The target is the ABM domain-containing protein from Alphaproteobacteria, and the binder is a minibinder of 90 residues.

Target sequence: MFIRRTTYRLTPGTDQAAFERDMRDSIRPHEIEGLISTAHVPNDDGSWTVVALWETKVEAMAAAPRLRAEWDRRAGQLTAPPVVETAGVSFWEGA

Starting design, the first baseline: MITVKRQLSASPDSYRRGKRGAVEAVRLYELEFNGKEYQLVVVILREDGRVSPSFVLFREENGRLRLANLSDEENREVAREIIEAYRREQ

Backbone model:
């Protein structure tokens, strides 16, 4: 399993819910191979973190250019380029 | 020793079931472990009544998040503490 963590901050006047809906409509996550789940976490400082869980690193990397393009299209709604971190997960059965 | 300093949670949107189970929760943690501070991305999975953590650790260095490398034993210790904390909240 593989995680993508994307942290971003919207410009003043950009509606969070509308931003999320527009991204979801363009990305169409149900159609992306290997994408298991996403969650939008509001941080205390007003930024947001999107957590994406992937079945495999290969699938996550294959989707990366398309996802980057969707963020680039919306750069005008962000205060800075999003910060993206990716890694394979640790998974401990019977913990 | 693990000390949880802050926890943020969100409800996940699921698009498919993974091979290791269904996503039940997503959390961001700030914690201290062996005198060092980390930020975690935690995904809690459920399969057949069993809950399992999946996580990635980051350490802030010079204002940037860097992937933290832990030994297998250290990762097991973190996993036990995350699951124990999760179960206490249920």
């Amino acid at each position: 399993m593989f995680i993508r963590r994307t942290t971003y901050r919207l410009t003043p006047g950009t509606d969070q819910a509308a931003f999320e809906r527009d991204m979801r409509d363009s990305i169409r996550p149900h159609e992306i191979e290997g994408l298991i789940s996403t969650a939008h976490v509001p941080n205390d400082d007003g930024s947001w973190t999107v957590v994406a869980l992937w079945e495999t690193k290969v699938e996550a990397m294959a989707a990366a250019p398309r996802l980057r393009a969707e963020w680039d299209r919306r750069a005008g709604q962000l205060t800075a380029p999003p910060v993206v971190e990716t890694a394979g997960v640790s998974f401990w059965e019977g913990a | 020793m693990i000390t949880v300093k802050r926890q943020l949670s969100a409800s996940p949107d699921s698009y498919r079931r993974g091979k290791r189970g269904a996503v039940e929760a997503v959390r961001l943690y700030e914690l201290e472990f062996n005198g060092k501070e980390y930020q975690l991305v935690v995904v809690i999975l459920r399969e057949d009544g069993r809950v399992s953590p999946s996580f990635v650790l980051f350490r802030e260095e010079n204002g940037r998040l860097r992937l933290a490398n832990l030994s297998d034993e250290e990762n097991r210790e973190v996993a036990r503490e995350i699951i124990e904390a999760y179960r206490r909240e249920q």

Every structure, contact and outcome described here was computed by a structure prediction model; none was measured in an assay, so whether any of these proteins really binds is unknown.

The first mutant carried Val23→Ile, on the binder's second strand. It was a far poorer predicted binder than the starting design, which stayed the baseline. Val23 had rested against target Ser37, a small polar residue on a strand. With isoleucine there, the model no longer settled on a reliable placement for the binder, so there are no new contacts to compare. The substitution adds only one methylene group and keeps the side chain hydrophobic, so the likeliest inference is that this spot has little room for extra bulk.

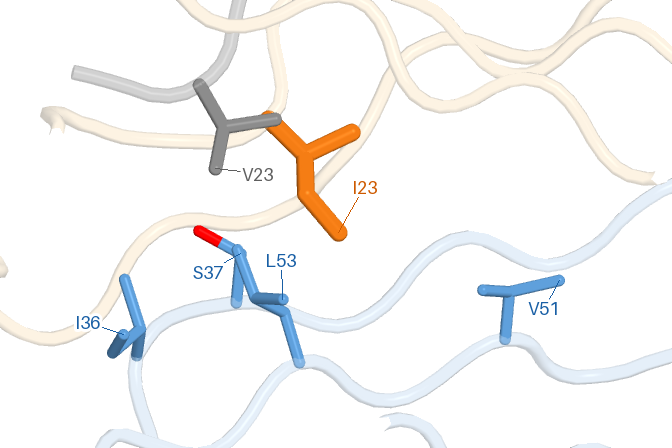
Close-up of Val23→Ile, with the old side chain in gray, the new one in orange and target residues Ile36, Ser37, Val51 and Leu53 in blue. In every panel, a dashed line is a polar contact in that particular model; the text counts only contacts that most of the models share.

Next came Asp13→Glu, in the loop after the first strand. This mutant was predicted to bind better, and it became the baseline. Asp13 had used its backbone to hydrogen-bond with target Ser37 and Thr38. Glu13 kept both of those links and added a salt bridge to target Arg24, on a helix. Aspartate and glutamate carry the same charge, but glutamate is one methylene longer, and that extra reach probably let the acid meet the arginine.

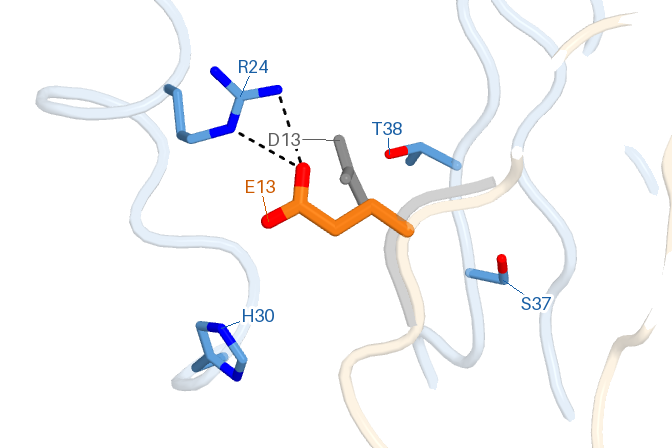
Close-up of Asp13→Glu with target residues Arg24, His30, Ser37 and Thr38.

The following mutant combined Arg20→Ile/Gln39→Glu/Leu45→Lys. By the model it was far less likely to bind, and the Glu13 design remained the baseline. Arg20 had lain against target Met1 and Phe91; Ile20 touched Met1 and Trp92 instead. Glu39 replaced a hydrogen bond to target Arg5 with a salt bridge to the same residue. Leu45 had sat on Met1 and Phe91, whereas Lys45 leaned on Trp92 and hydrogen-bonded to the backbone of Glu93. Elsewhere, the contacts of Glu13 with Ser37, Lys19 with Glu55 and Val23 with Ser37 thinned out. Placing a charged lysine where leucine had met a hydrophobic patch may have been costly, but the three substitutions were not separated.

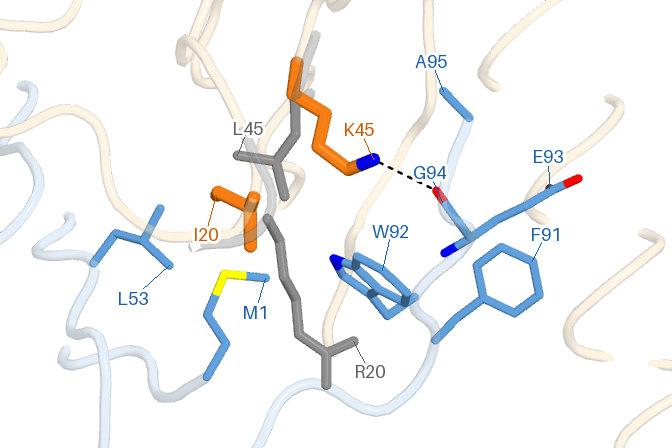
Close-up of Arg20→Ile and Leu45→Lys with target residues Met1, Leu53, Phe91, Trp92, Glu93, Gly94 and Ala95.

Leu28→Phe, on the second strand, was tried alone. Its predicted binding was far worse, and the baseline did not change. Leu28 had packed against target Val41 and Thr49. Phe28 held both and reached Val51 as well, so the local contacts actually grew. The losses were at neighboring positions: Ala10 came away from Val41, Arg20 from Met1 and binder Val41 from Ile3. A plausible reading is that the larger aromatic ring disturbed the packing around it.

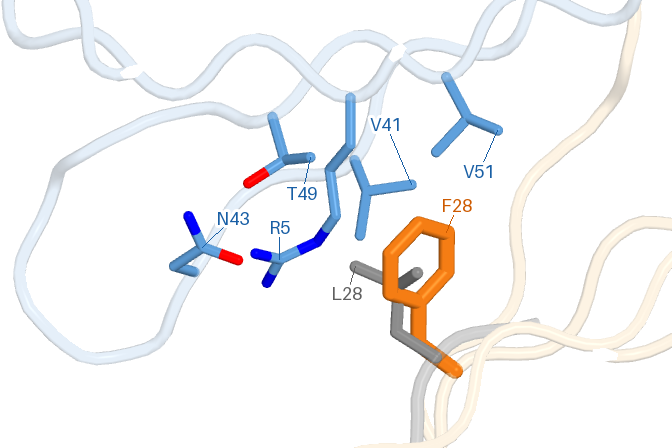
Close-up of Leu28→Phe with target residues Arg5, Val41, Asn43, Thr49 and Val51.

Arg16→Leu/Val26→Phe paired a loop position with one on the second strand. The double mutant was a far poorer predicted binder, and the baseline stood. Arg16 had been one of the busiest residues in the interface: its side chain hydrogen-bonded to the backbone of target His30, Ile32 and Leu35, and it also lay against Leu35 and Ile36. Val26 had packed on target Ala39 and Val51. In the mutant the model gave no dependable position for either new side chain. Leucine cannot make arginine's hydrogen bonds, which probably hurt, though the added bulk of Phe26 could have contributed just as well.

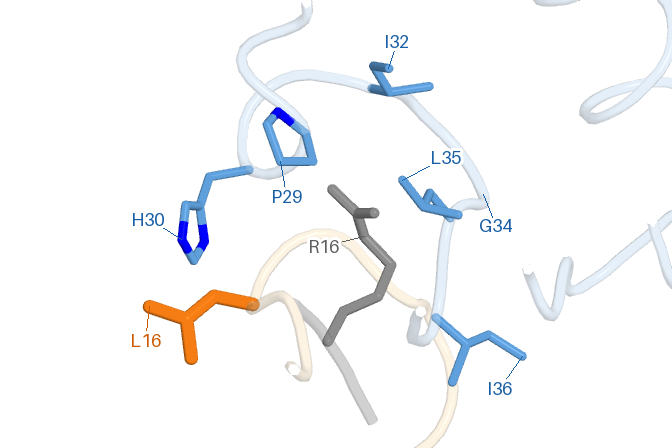
Close-up of Arg16→Leu with target residues Pro29, His30, Ile32, Gly34, Leu35 and Ile36.

Pro12→Trp placed a large aromatic residue in the loop just before Glu13. The mutant was predicted to bind worse, by a plain rather than a large margin, and the baseline was kept. Pro12 had only grazed target Ser37, Thr38 and Ala39. Trp12 rested properly on Ala39, and nearby Ser11, Ser14 and Tyr15 picked up contacts with His40 and Ile36. Against that, Ala10 lost Val41, Glu13 lost its backbone hydrogen bond to Ser37 and Arg20 lost Met1. The gains and losses do not settle the matter by count, but so bulky a side chain may have shifted the loop away from a better fit.

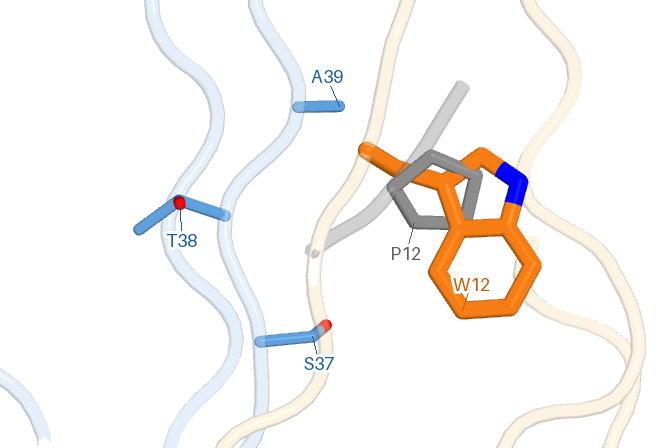
Close-up of Pro12→Trp with target residues Ser37, Thr38 and Ala39.

Gln39→Arg/Arg64→Ile/Asp72→Glu was the next combination. It was far less likely to bind, by the model, and was not carried forward. Gln39, on the third strand, had hydrogen-bonded to target Arg5; Arg39 instead brought a second positive charge close to that arginine. Positions 64 and 72 had no lasting contact with the target before or after. Contacts of Ser52 with Phe91 and Ser54 with Val89 also disappeared. Repulsion between the two arginines is the most direct explanation the contacts offer, although the other two substitutions cannot be excluded.

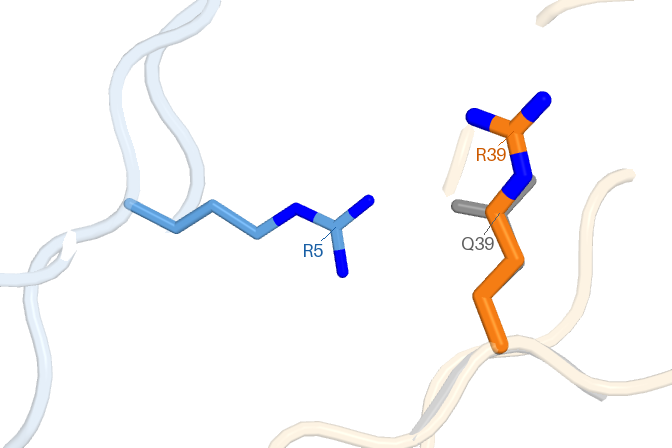
Close-up of Gln39→Arg with target residue Arg5.

Three substitutions in one loop followed: Ser14→Gln/Arg16→Ser/Lys19→His. This mutant's predicted binding was far worse, and the baseline remained in place. Position 14 lay at the edge of target Ile36 and Ser37 with either residue. Ser16 kept a side-chain hydrogen bond to the backbone of Leu35 and the backbone pairing with Ile36, but lost arginine's links to His30 and Ile32 and its packing. His19 hydrogen-bonded to target Glu55 through its side chain, where Lys19 had used its backbone and also packed. Serine is polar but short, so it probably could not span what arginine had covered; the other two changes may have added to the damage.

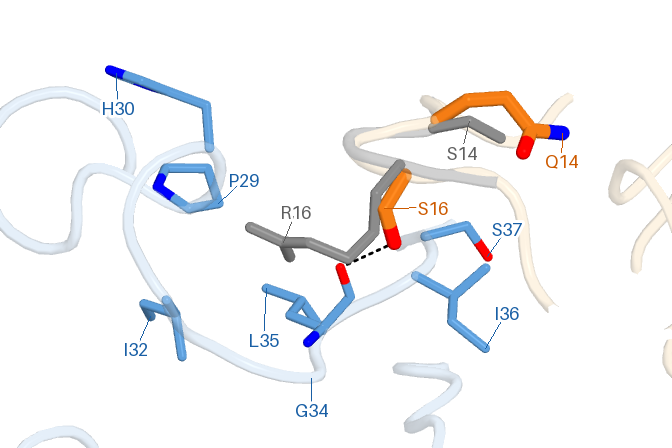
Close-up of Arg16→Ser and Ser14→Gln with target residues Pro29, His30, Ile32, Gly34, Leu35, Ile36 and Ser37.

Phe55→Leu, on the fourth strand, left predicted binding essentially unchanged, and the baseline was retained. Phe55 had paired with target Ser90 through the backbone and also packed on it. Leu55 preserved the backbone pairing and gave up the packing. The likely lesson is that a hydrophobic side chain smaller than phenylalanine is tolerated here while the strand pairing holds.

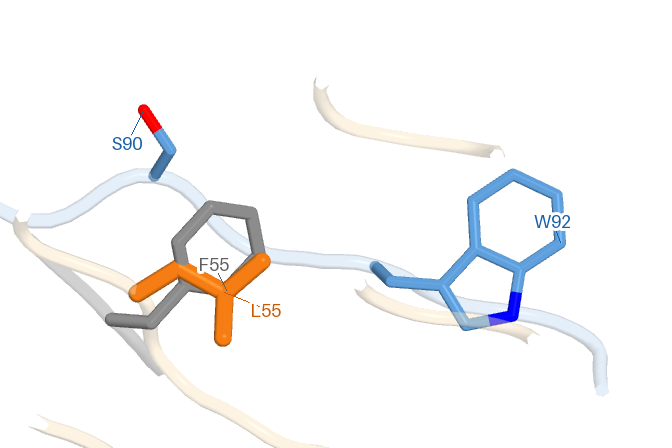
Close-up of Phe55→Leu with target residues Ser90 and Trp92.

The next mutant joined four substitutions, Arg6→Lys/Ser14→Asn/Arg76→Tyr/Arg87→Tyr. It was a better predicted binder and became the baseline. Lys6 maintained the salt bridge and packing with target Asp44, as expected of one positive residue replacing another. Asn14 still only skimmed Ile36 and Ser37. On the helix, Tyr76 and Tyr87 both packed on target Trp92, which Arg76 had merely brushed and Arg87 had not steadily touched. Around them, contacts were traded: Tyr15 gained Ile36 and Arg16 gained Gly34, while Pro53 and Ala79 lost Trp92. Aromatic side chains suit a tryptophan surface, so the tyrosines may have helped, but no single change can be credited.

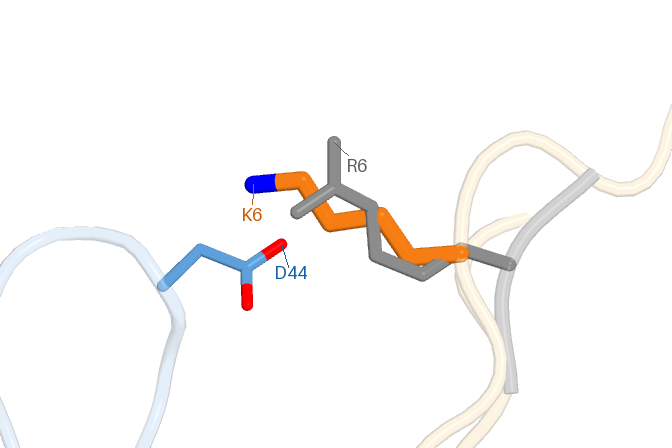
Close-up of Arg6→Lys with target residue Asp44.

Phe55→Met/Val56→Lys altered two neighbors on the fourth strand. The model scored this mutant as far less likely to bind, and the baseline was unchanged. Phe55 had packed on target Ser90 and Trp92, and Val56 on Ile3, Ala87 and Val89. No trustworthy arrangement emerged for the mutant. Lysine's charge is a poor match for the hydrophobic group around Val56, and that is the likelier source of trouble, though Met55 was never tested without it.

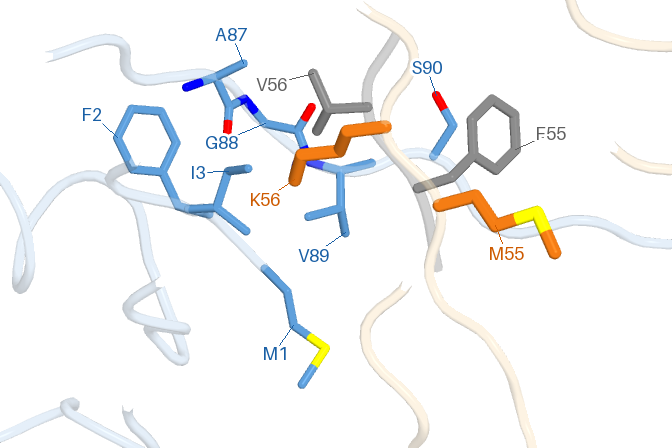
Close-up of Val56→Lys and Phe55→Met, the mutant laid onto the earlier design's pose, with target residues Met1, Phe2, Ile3, Ala87, Gly88, Val89 and Ser90.

Leu8→Asn/Val23→Leu changed the first and second strands together. Predicted binding was far worse, and the baseline held. Leu8 had packed on target Val41; Asn8 made only fleeting contact with Val41, Pro42 and Asp44. Leu23 kept Ser37 and added Leu53. New polar links appeared from Asn14 to Ser37 and from Arg66 to Glu85, while Arg16, Pro53 and Phe55 each lost a contact. A polar asparagine is a weak substitute for leucine against valine, but Leu23 may share the blame.

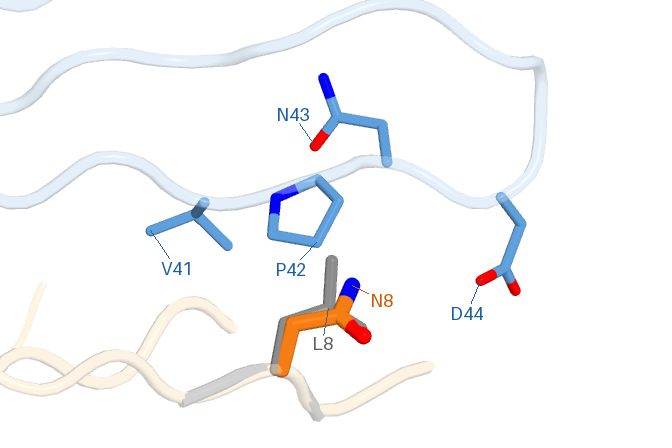
Close-up of Leu8→Asn with target residues Val41, Pro42, Asn43 and Asp44.

Ser54→Asn/Glu84→Lys touched the fourth strand and the helix. The mutant was predicted to bind worse, and the baseline was left as it was. Ser54 had packed on target Val89 and Phe91; Asn54 moved to Met1. Glu84 had packed on Trp92, and Lys84 found no steady partner. Arg16, Arg20 and Pro53 also lost contacts with Gly34, Phe91 and Trp92 respectively. The larger asparagine may fit poorly beside Phe91, but the loss at position 84 is an equally good candidate.

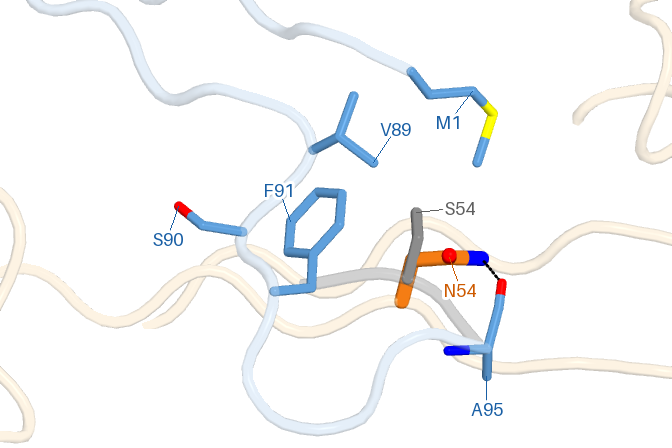
Close-up of Ser54→Asn with target residues Met1, Val89, Ser90, Phe91 and Ala95.

Pro12→Ser/Val41→Asn/Leu65→Asn spread its changes across a loop and two strands. It was a far poorer predicted binder, so the baseline carried on. Ser12 settled on target Ala39. Asn65 kept Leu65's packing on Glu85 and added hydrogen bonds to it. Binder Val41, however, had packed on target Val51, and Asn41 only skirted Val51 and Arg5. Ala10 and Val26 lost their contacts with Val41 and Val51. Polar asparagine in a hydrophobic setting is the probable weakness, with the effects of the other two substitutions unresolved.

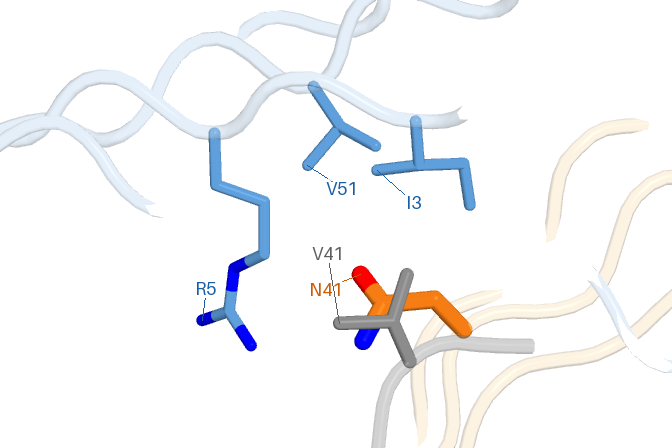
Close-up of Val41→Asn with target residues Ile3, Arg5 and Val51.

Gln39→Glu/Pro53→Leu came next. This mutant was more likely to bind, by the model, and became the baseline. Glu39 exchanged the hydrogen bond to target Arg5 for a salt bridge and packing. Leu53 kept the backbone pairing with Trp92 that Pro53 had made. Arg20 gained a salt bridge to Glu93, while Lys19 lost Glu55 and Leu45 lost Met1. Opposite charges at position 39 plausibly helped, but the pair was not split, and the same Glu39 had appeared earlier in a much poorer mutant.

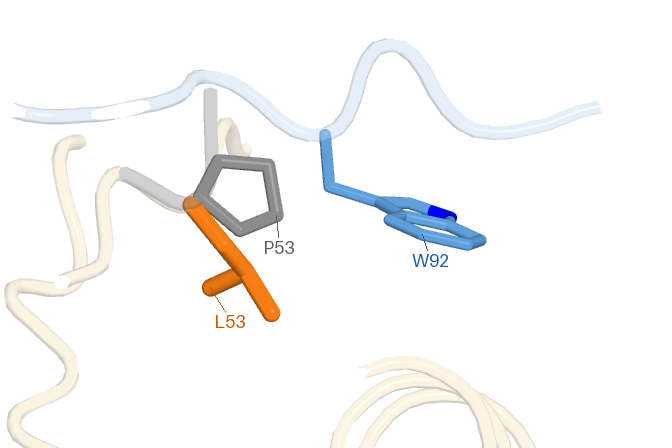
Close-up of Pro53→Leu with target residue Trp92.

Val43→Ile/Ser54→Gly/Tyr87→Arg was then built on that design. It was predicted to bind better, and its substitutions were kept. Ile43 packed on target Leu53, which Val43 had only grazed. Gly54 touched Val89, Ser90 and Phe91 more lightly than Ser54 had, and Arg87 gave up Tyr87's packing on Trp92 for loose contact at the target's C-terminal end. Leu45 regained Met1 and Phe91, and Ser52 regained Phe91, while Arg20 lost its salt bridge to Glu93. Isoleucine's extra hydrophobic bulk may have helped against Leu53, but the contributions remain tangled.

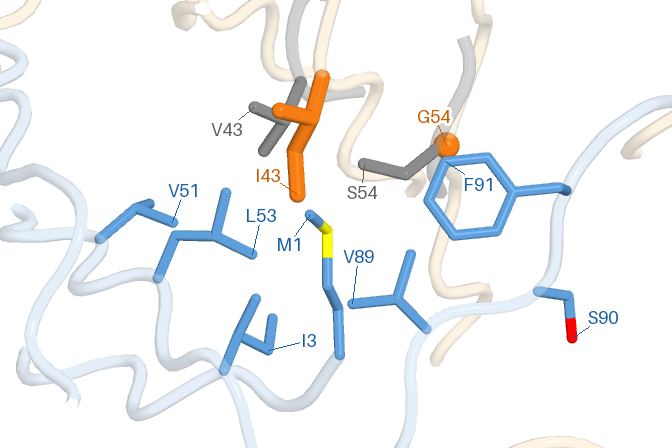
Close-up of Ser54→Gly and Val43→Ile with target residues Met1, Ile3, Leu53, Val89, Ser90 and Phe91.

That last mutant was the best of the run, and its predicted binding was far better than the starting design's. Position 87 had returned to its original arginine.

Final design: MITVKKQLSASPENYRRGKRGAVEAVRLYELEFNGKEYELVVIILREDGRVSLGFVLFREENGRLRLANLSDEENYEVAREIIEAYRREQ

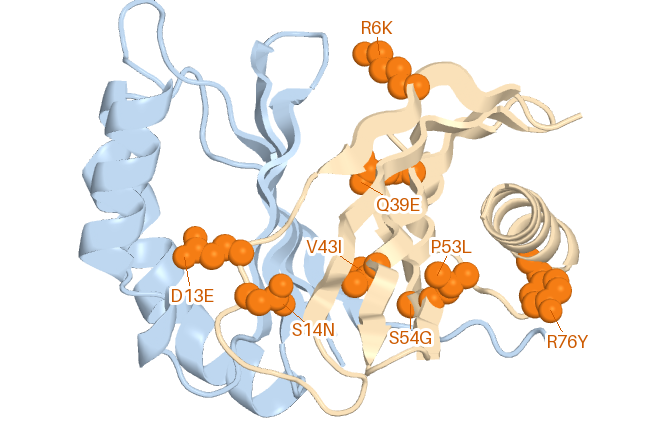
The whole final complex, with the target in pale blue, the binder in pale orange and the side chains that differ from the start as orange spheres.

For this target, the predictions favor a binder whose strands present compact hydrophobic side chains. Leu8, Val26, Leu28 and Val41 face target Val41, Ala39, Thr49 and Val51, and Val56 covers Ile3, Ala87 and Val89. Polar or charged replacements at 8, 41 and 56 all came in much poorer mutants, though always with other changes. Bigger is not safer: Leu28→Phe and Val23→Ile each failed badly in the model on their own. Position 43 may accept isoleucine, and position 55 tolerated leucine.

The loop needs Arg16, whose long side chain reaches the backbone of His30, Ile32 and Leu35; both replacements accompanied large predicted losses. Tyr15 beside it, never varied, contacts much of the same region. An acid at 13 is favored, with glutamate better than aspartate near Arg24, and a bulky tryptophan at 12 is best avoided.

Charge should complement the target. A positive residue at 6 suits Asp44. At 39, glutamate can pair with Arg5 and arginine looks unwise, although glutamate's own benefit was never isolated. Around Trp92, Tyr76 and Glu84 make contact in the final design, and tyrosine at 76 is a reasonable but unproven choice. At 54, the small glycine appeared in a better mutant and asparagine in a poorer one, a hint to keep that position small rather than a firm rule.